The binder in this study covered a patch of a DUF2314 domain-containing protein from Pseudomonadota. The patch was made of exposed β-strand surface and the loops around it, and it carried both positive and negative charges.

Target sequence: MSLAELKTDGWELEDGEARHAEAPTTFEIPPAVERNSLQPGQIVKLMFRIALSDANGEESEHTERMWVIVGGRVGTFYVGTLDNDAGCTNEFKAGLKVVFAPRHVIQIWRES

Starting binder, a 76-residue minibinder: QLFLPGEPYRYARLGPDIDVITLPPDASNAQRDAAEAEFRRLLAARGIPADAQIHEIEVTRDGRTYTYFIWRRRPR

The predicted pose of the binder on its target:
């Protein structure tokens, strides 16, 4: 099990802990204890950085924040499934398997 | 595409089945939450259900991060 890598997979998860460290009062994330103790069936928001090419071959990166249903933990990672289709591309559909770490979690759904 | 000082967001209809709300650069989580809530209210006024899927997208340009929420009807 490994994290997606932008160059080889066309997408990767952004590091939420890094974003929080740069802007702690405007980019808040759940406490580390909560991000490290996720249980199956919980729903978390992750930041998907996705490489896109337009019709002219112009490359860009879009980040989409999407919900992922936690499935379980394998070693230092979680494995979950994407809960919705992406809006910036047709390549990401609900049900996609997502490997992520506690550092990637930017929000935990509070009412399920 | 320029925001006035203090302007919280800009709403636009790009077509009958495409609505967008755009935030000023480097929006905080609080600004994003407020814009999302307002977007839901605007969509509800058009008869779009509260559980309709909207997408939260960021684009980085010249070191600034731009956030927008988009709704569009997807064909089945």
């Amino acid at each position: 099990m490994s994290l997606a890598e932008l160059k080889t997979d066309g997408w990767e998860l952004e590091d939420g802990e890094a974003r929080h460290a740069e802007a702690p009062t405007t980019f808040e994330i759940p406490p580390a204890v909560e991000r490290n103790s996720l249980q199956p069936g919980q729903i978390v928001k992750l930041m998907f950085r996705i490489a896109l090419s337009d019709a002219n071959g112009e490359e860009s990166e879009h980040t989409e924040r999407m919900w992922v249903i936690v499935g379980g933990r394998v070693g230092t990672f979680y494995v979950g499934t994407l809960d919705n289709d992406a809006g910036c591309t047709n390549e990401f559909k609900a049900g996609l398997k997502v490997v992520f770490a506690p550092r990637h979690v930017i929000q935990i759904w509070r009412e399920s | 595409q320029l925001f006035l000082p203090g302007e919280p967001y800009r709403y636009a209809r790009l077509g009958p089945d495409i609505d967008v709300i755009t935030l000023p650069p480097d929006a905080s989580n609080a600004q994003r939450d407020a814009a999302e809530a307002e977007f839901r209210r605007l969509l509800a006024a058009r008869g779009i259900p509260a559980d309709a899927q909207i997408h939260e997208i960021e684009v980085t340009r010249d070191g600034r991060t731009y956030t927008y929420f988009i709704w569009r009807r997807r064909p089945r």

Every structure and every effect on binding described here was computed, and none was measured. Each candidate was made from the best design so far, called the reference, and compared with it. All mutations were in the binder.

## Candidate 1: Glu58Tyr

Binder Glu58, in the third strand, formed salt bridges with target Arg19 and Arg65 and lay near the like-charged Glu14. It also packed against target Thr63, and their backbones were hydrogen bonded.

With Glu58Tyr in place, the binder was predicted to bind far worse. No reliable pose emerged, so the new contacts could not be read. Removing a negative charge from between the target's arginines was a likely cause. The starting design remained the reference.

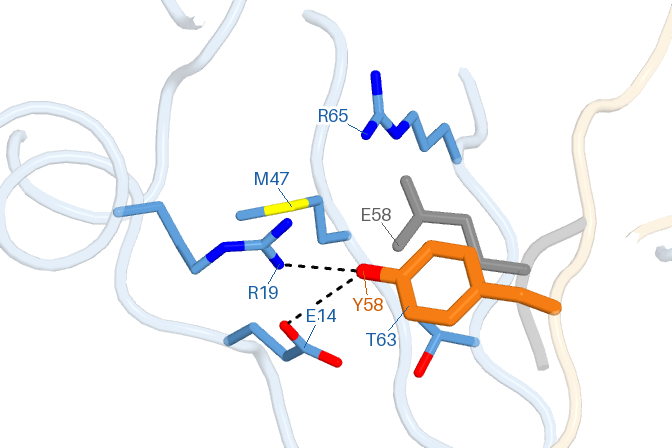
Glu58Tyr with target Glu14, Arg19, Met47, Thr63 and Arg65, showing the old side chain in gray, the new one in orange and target residues in blue. Throughout, dashed lines are the polar contacts of just the one model drawn; the text follows the consensus of the predictions, so the two can differ.

## Candidate 2: Glu56Leu/Arg74Lys

Glu56, in the same binder strand, made salt bridges with target Lys45 and Arg65 and paired with the backbone of Arg65. Binder Arg74, in a loop, had no steady contact.

Introducing Glu56Leu/Arg74Lys lowered the predicted affinity, and the pair was dropped. Leu56 only grazed target Thr63 and Glu64, and Lys74 brushed Asp85. Binder Tyr68 and Ile70 gained contacts, while Ser28 and Asn29 lost theirs with target Thr26 and Phe27. Leucine cannot answer a positive charge, which may explain the decline, although the mutations were not separated.

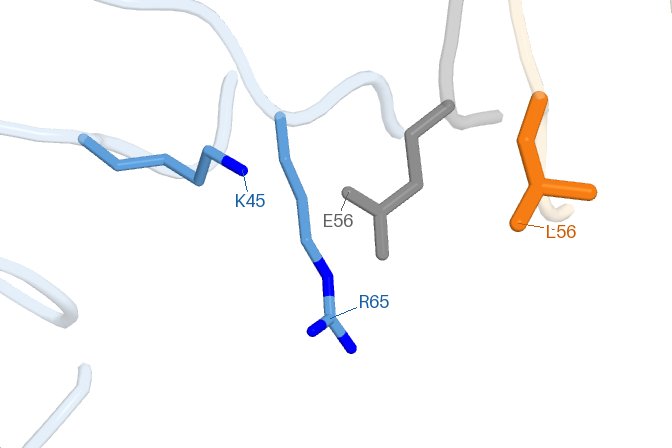
Glu56Leu with target Lys45 and Arg65.

## Candidate 3: Gln53Asn/Glu58Tyr

Binder Gln53, in a loop, rested against target Asn84. Its shortening was combined with the tyrosine replacement of Glu58, the partner of target Arg19 and Arg65.

In the Gln53Asn/Glu58Tyr variant, the modelled interaction was greatly weakened, and no dependable pose was found. Glu58Tyr had done this alone, so the result showed only that Asn53 did not rescue it. Neither mutation was kept.

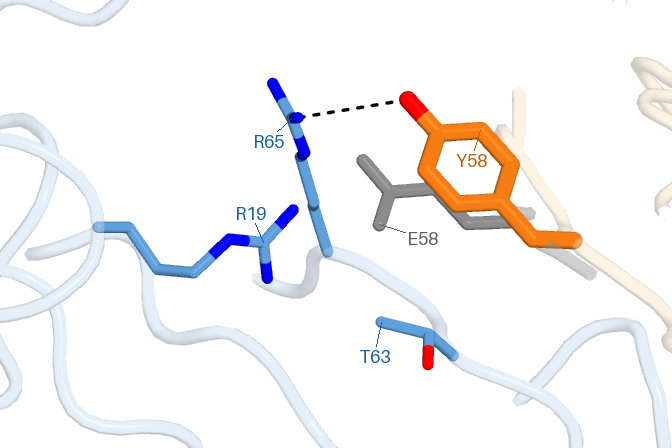
Glu58Tyr with target Arg19, Thr63 and Arg65.

## Candidate 4: Glu56Gln

This mutation kept the approximate shape of binder Glu56 but removed the charge that paired with target Lys45 and Arg65.

Glu56Gln was expected to weaken the complex, and the reference stood. Gln56 retained the backbone hydrogen bond and the packing with target Arg65, but the salt bridges were gone. Because so little else changed, this was good evidence that the charge itself mattered, in agreement with the leucine variant.

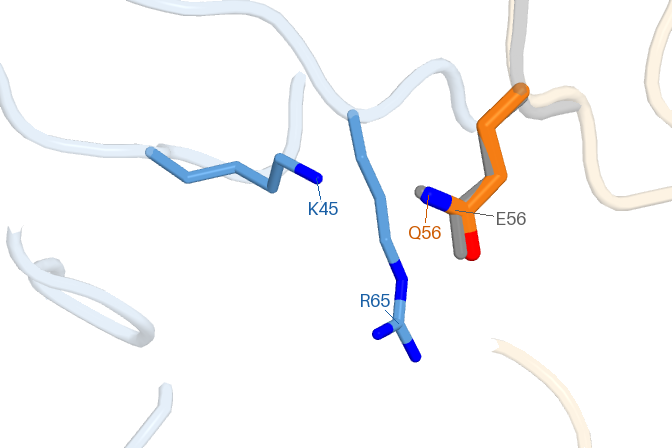
Glu56Gln with target Lys45 and Arg65.

## Candidate 5: Glu58Tyr/Thr65Asp

Binder Glu58, with its salt bridges to target Arg19 and Arg65, again became tyrosine. Binder Thr65, in the fourth strand and without a steady contact, became aspartate.

Predicted affinity improved with Glu58Tyr/Thr65Asp, and this candidate became the reference. In a shifted pose, binder Asp65 formed a salt bridge with target Arg19. Tyr58 hydrogen bonded to Arg19, packed against Arg19, Met47, Thr63 and Arg65, and kept its backbone bond to Thr63. Binder Asp26 replaced Ser28 against target Thr26.

The comparison with Glu58Tyr alone showed that Asp65 made the tyrosine acceptable. It probably restored the negative charge near Arg19, freeing position 58 for packing. Thr65Asp was never tested alone, so the tyrosine's share of the gain was unknown.

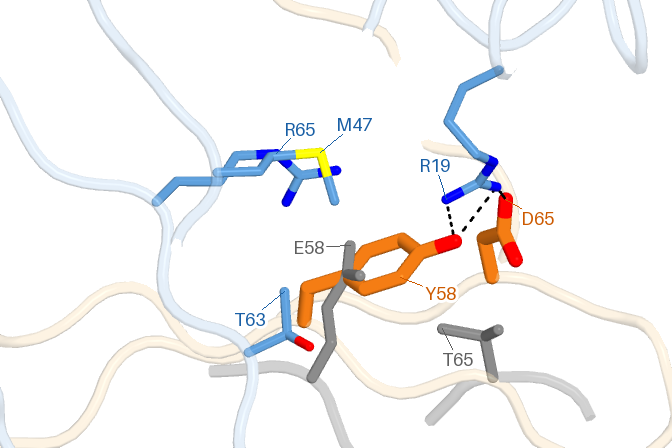
Glu58Tyr/Thr65Asp with target Arg19, Met47, Thr63 and Arg65.

## Candidate 6: Gln31Glu/Thr67Asp

Binder Gln31, in the first helix, had no steady contact. Binder Thr67, in the fourth strand, hydrogen bonded to target Arg65.

With Gln31Glu/Thr67Asp engineered into it, the binder was predicted to be a tighter partner, and both mutations were carried forward. Neither new side chain touched the target steadily. The pose shifted, returning binder Ser28 and Asn29 to target Thr26. Extra negative charge might have suited the target's basic patch at a distance, but the contacts did not explain the gain or assign it to either mutation.

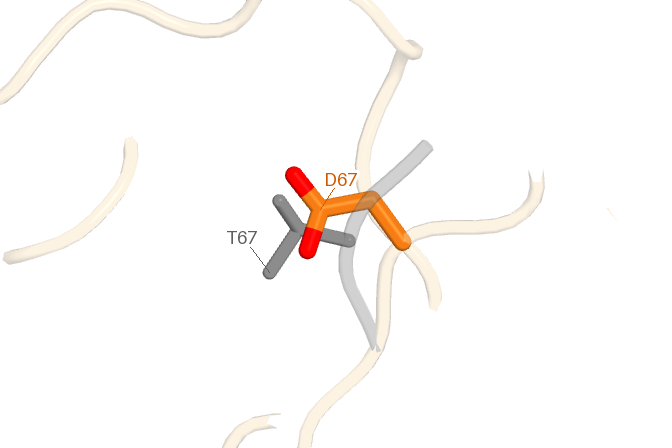
Thr67Asp, with the old binder laid onto the new pose and no target residue close enough to be drawn.

## Candidate 7: Ala30Glu/Gln53Glu

Binder Ala30, in the first helix, made no lasting contact, while Gln53 lay against target Asn84.

The binder carrying Ala30Glu/Gln53Glu plausibly bound worse, according to the prediction, and was set aside. Glu30 made no steady contact, and Glu53 only skimmed target Asn84 and Asp85. Repulsion from Asp85 was a possible cause, though Glu30 could not be excluded. Adding negative charge was evidently no general recipe.

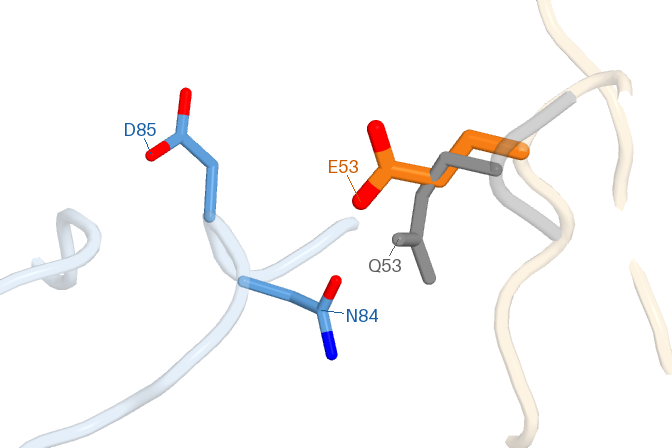
Gln53Glu with target Asn84 and Asp85.

## Candidate 8: Arg61His/Arg72Val

Binder Arg61, in the third strand, lightly touched target Ser60 and His62. Arg72, in the fourth, hydrogen bonded to the backbone of target Gly87.

Introducing Arg61His/Arg72Val reduced the computed affinity, so the reference was retained. Neither replacement held a steady contact. The pose moved, and binder His55 and Arg74 gained hydrogen bonds to target Asp85 and Asn90, respectively. The pair could not show whether either lost contact, or the shift itself, was responsible.

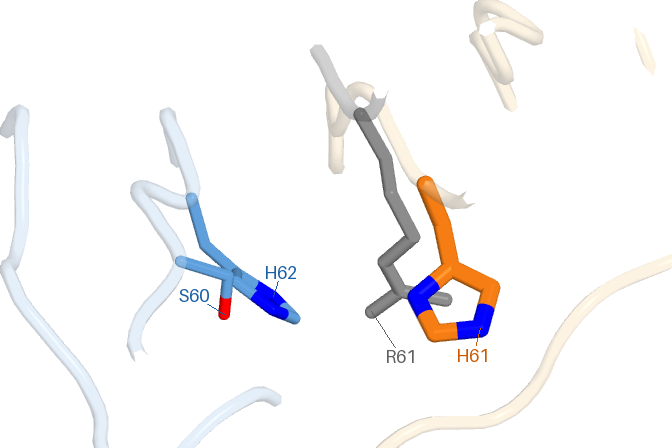
Arg61His with target Ser60 and His62.

## Candidate 9: Gln53Tyr/His55Tyr

Binder Gln53 packed against target Asn84. Nearby His55, in the third strand, hydrogen bonded to target Glu64 and to the backbone of Gly87, against which it also packed.

In the Gln53Tyr/His55Tyr variant, the predicted interaction was much weaker, with no trustworthy pose. The larger rings may have crowded the target loop or disrupted the histidine's hydrogen bonds. The pair was discarded without either mutation being singled out.

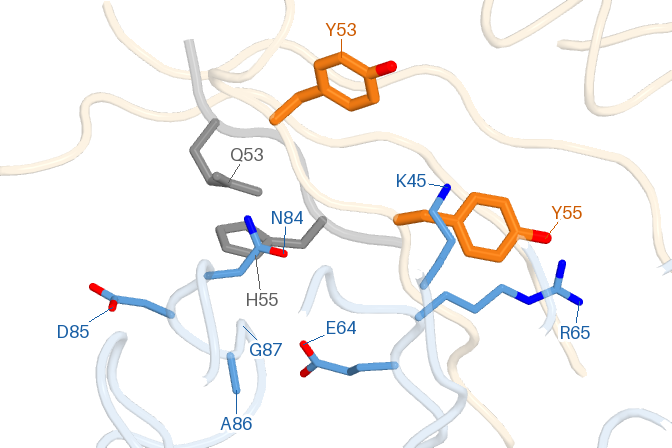
Gln53Tyr/His55Tyr with target Lys45, Glu64, Arg65, Asn84, Asp85, Ala86 and Gly87.

## Candidate 10: Arg72Gly

This mutation removed the side chain of binder Arg72, which had reached the backbone of target Gly87.

Arg72Gly was expected to leave the complex about as stable as before, and it was not adopted. Gly72 had no steady contact, so the hydrogen bond appeared dispensable. The decline with Arg61His/Arg72Val therefore probably came from His61, from valine specifically, or from their combination.

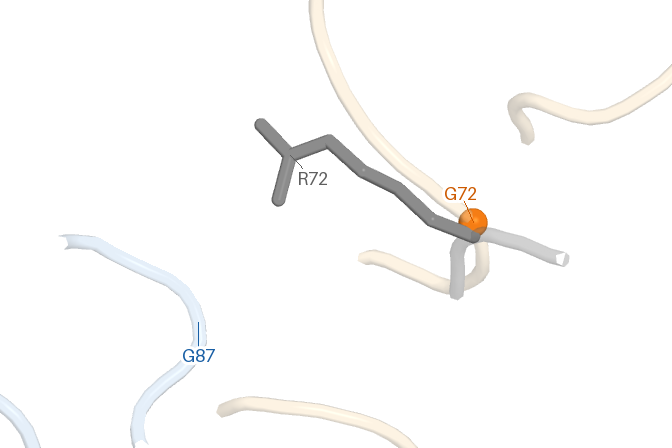
Arg72Gly with target Gly87.

## Candidate 11: Ile57Pro/Tyr58Phe

Binder Ile57 packed against target Glu64 and Cys88. In the current reference, Tyr58 packed against target Thr63 and paired with its backbone.

Predicted affinity worsened sharply with Ile57Pro/Tyr58Phe, and no credible pose remained. Proline lacks a backbone amide hydrogen and fits poorly within β-strands, so it may have distorted the strand that paired with the target. Loss of the tyrosine hydroxyl was not tested separately. The reference was unchanged.

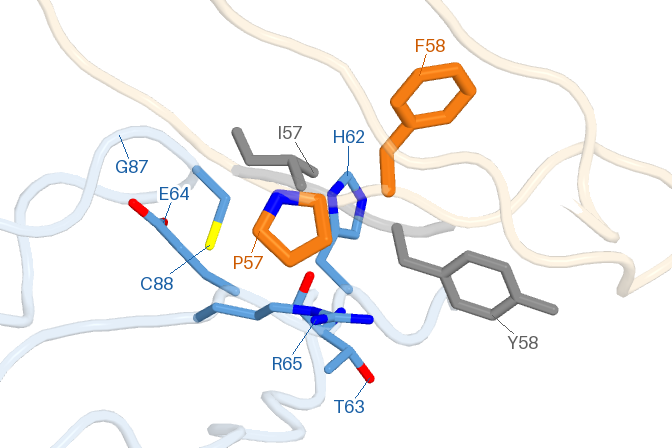
Ile57Pro/Tyr58Phe, laid onto the earlier design's pose, with target His62, Thr63, Glu64, Arg65, Gly87 and Cys88.

## Candidate 12: Gln53Arg/Arg74Gln

Both mutations lay in binder loops, where Gln53 rested on target Asn84 and Arg74 grazed Asp85.

Gln53Arg/Arg74Gln was predicted to make the binder a far looser partner, and it was rejected. No pose was secure enough to reveal why. Moving a positive charge from one position to another near the same target loop had not preserved the modelled complex, and either mutation could have been responsible.

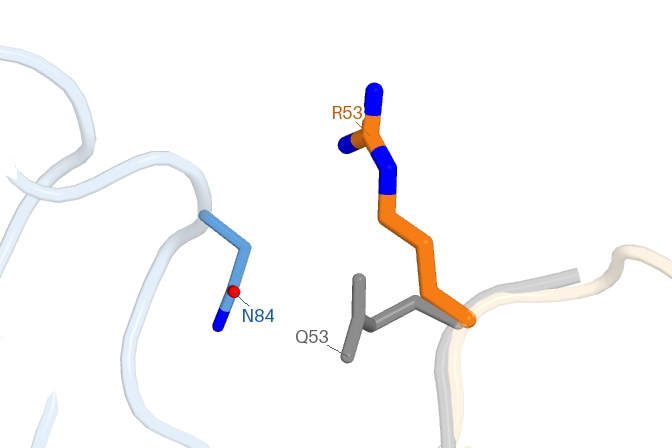
Gln53Arg, laid onto the earlier design's pose, with target Asn84.

## Candidate 13: Arg32Phe/His55Glu

Binder Arg32, in the first helix, packed against target Arg65 despite their like charges. His55 hydrogen bonded to target Glu64 and the Gly87 backbone.

With Arg32Phe/His55Glu in place, the binder was predicted to bind much worse and yielded no convincing pose. Glutamate would have faced the acidic Glu64 and Asp85 without the histidine's ability to donate hydrogen bonds. That was a plausible cause, but Phe32 may also have contributed. Neither mutation was carried forward.

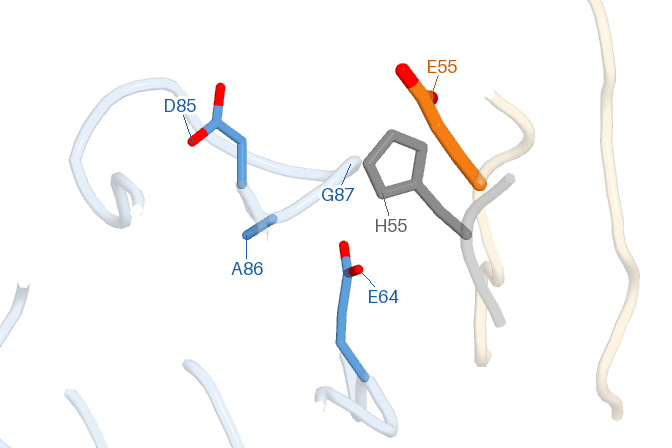
His55Glu with target Glu64, Asp85, Ala86 and Gly87.

## Candidate 14: Tyr58Thr

Binder Tyr58, which packed on target Thr63 and bonded to its backbone, was exchanged for a smaller residue well suited to strands.

Introducing Tyr58Thr kept the predicted affinity about the same, so tyrosine stayed. In a shifted pose, Thr58 preserved the backbone bond, packed against target Met47 and Thr63, and hydrogen bonded to Arg65. With binder Asp65 and Asp67 present, this position seemed to need neither a charge nor an aromatic ring.

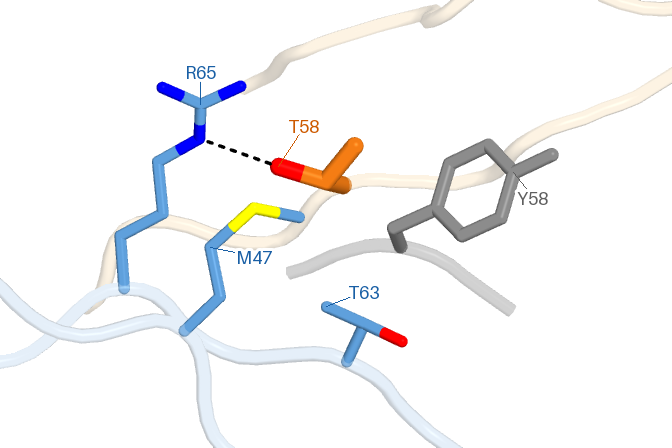
Tyr58Thr with target Met47, Thr63 and Arg65.

## Candidate 15: Ile18Phe

Binder Ile18, in the second strand, had no steady contact with the target.

In the Ile18Phe variant, the predicted interaction was strengthened, and it became the reference. Phe18 made no steady contact either, but the pose shifted. Binder Asp26 took over from Ser28 at target Thr26, and Asn29 hydrogen bonded to and packed against target Glu28. Similar rearrangements had accompanied Tyr58Thr without a gain, so these contacts were not a sufficient explanation. An indirect effect on the binder's own packing was possible.

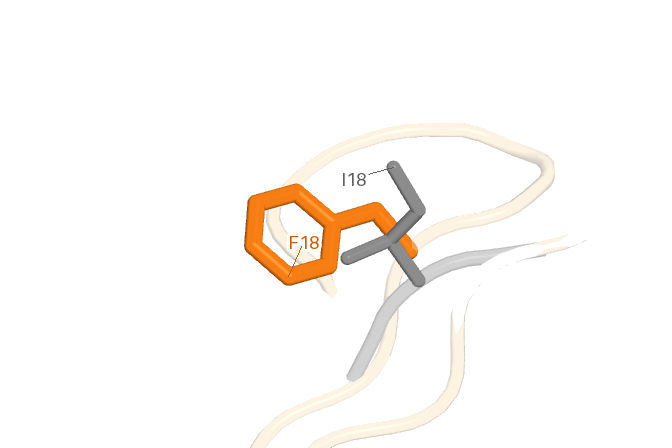
Ile18Phe, with no target residue close enough to be drawn.

## Candidate 16: Arg32Gln/Arg74Tyr

Binder Arg32 packed against target Arg65, close to its positive charge and that of Lys45. Binder Arg74 now formed a salt bridge with target Asp85, near the like-charged Lys93.

Arg32Gln/Arg74Tyr was expected to weaken the complex greatly, and it gave no reliable pose. Any relief from repulsion may have been outweighed by losing the salt bridge or the packing of Arg32. The mutations were not separated, and both were dropped.

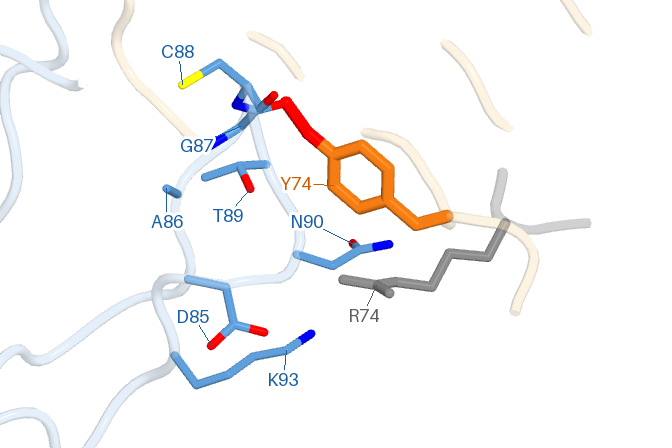
Arg74Tyr with target Asp85, Ala86, Gly87, Cys88, Thr89, Asn90 and Lys93.

The best design overall was candidate 15, which carried Ile18Phe/Gln31Glu/Glu58Tyr/Thr65Asp/Thr67Asp. It was predicted to bind far better than the starting binder, with a confidently modelled interface.

Final sequence: QLFLPGEPYRYARLGPDFDVITLPPDASNAERDAAEAEFRRLLAARGIPADAQIHEIYVTRDGRDYDYFIWRRRPR

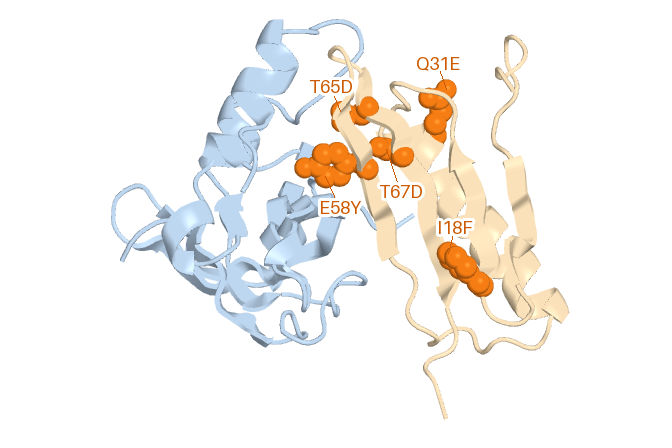
The whole final complex, with the target in pale blue, the binder in pale orange and side chains that differ from the start as orange spheres.

The predictions favored a binder strand paired with the backbone of target Thr63 and Arg65, with acidic side chains facing the target's basic patch. In the final model, binder Glu56 met target Lys45 and Arg65, Asp65 met Arg19 and Arg65, and Asp67 met Arg65. With those aspartates present, position 58 accepted tyrosine or threonine against target Met47 and Thr63. Phe18 was favored without touching the target.

At the target loop from Asn84 to Gly87, the predictions favored keeping the hydrogen-bonding Gln53 and His55 and the positive Arg74, along with Arg32 beside target Arg65. Every candidate altering these binder residues fared worse, although each carried a second mutation. Arg72 appeared optional. The clearest things to avoid were neutralizing Glu56 and removing the charge at position 58 without supplying another near target Arg19. Proline in the pairing strand, and acidic or bulky residues at positions 53 and 55, were also disfavored, on the less direct evidence of paired mutations.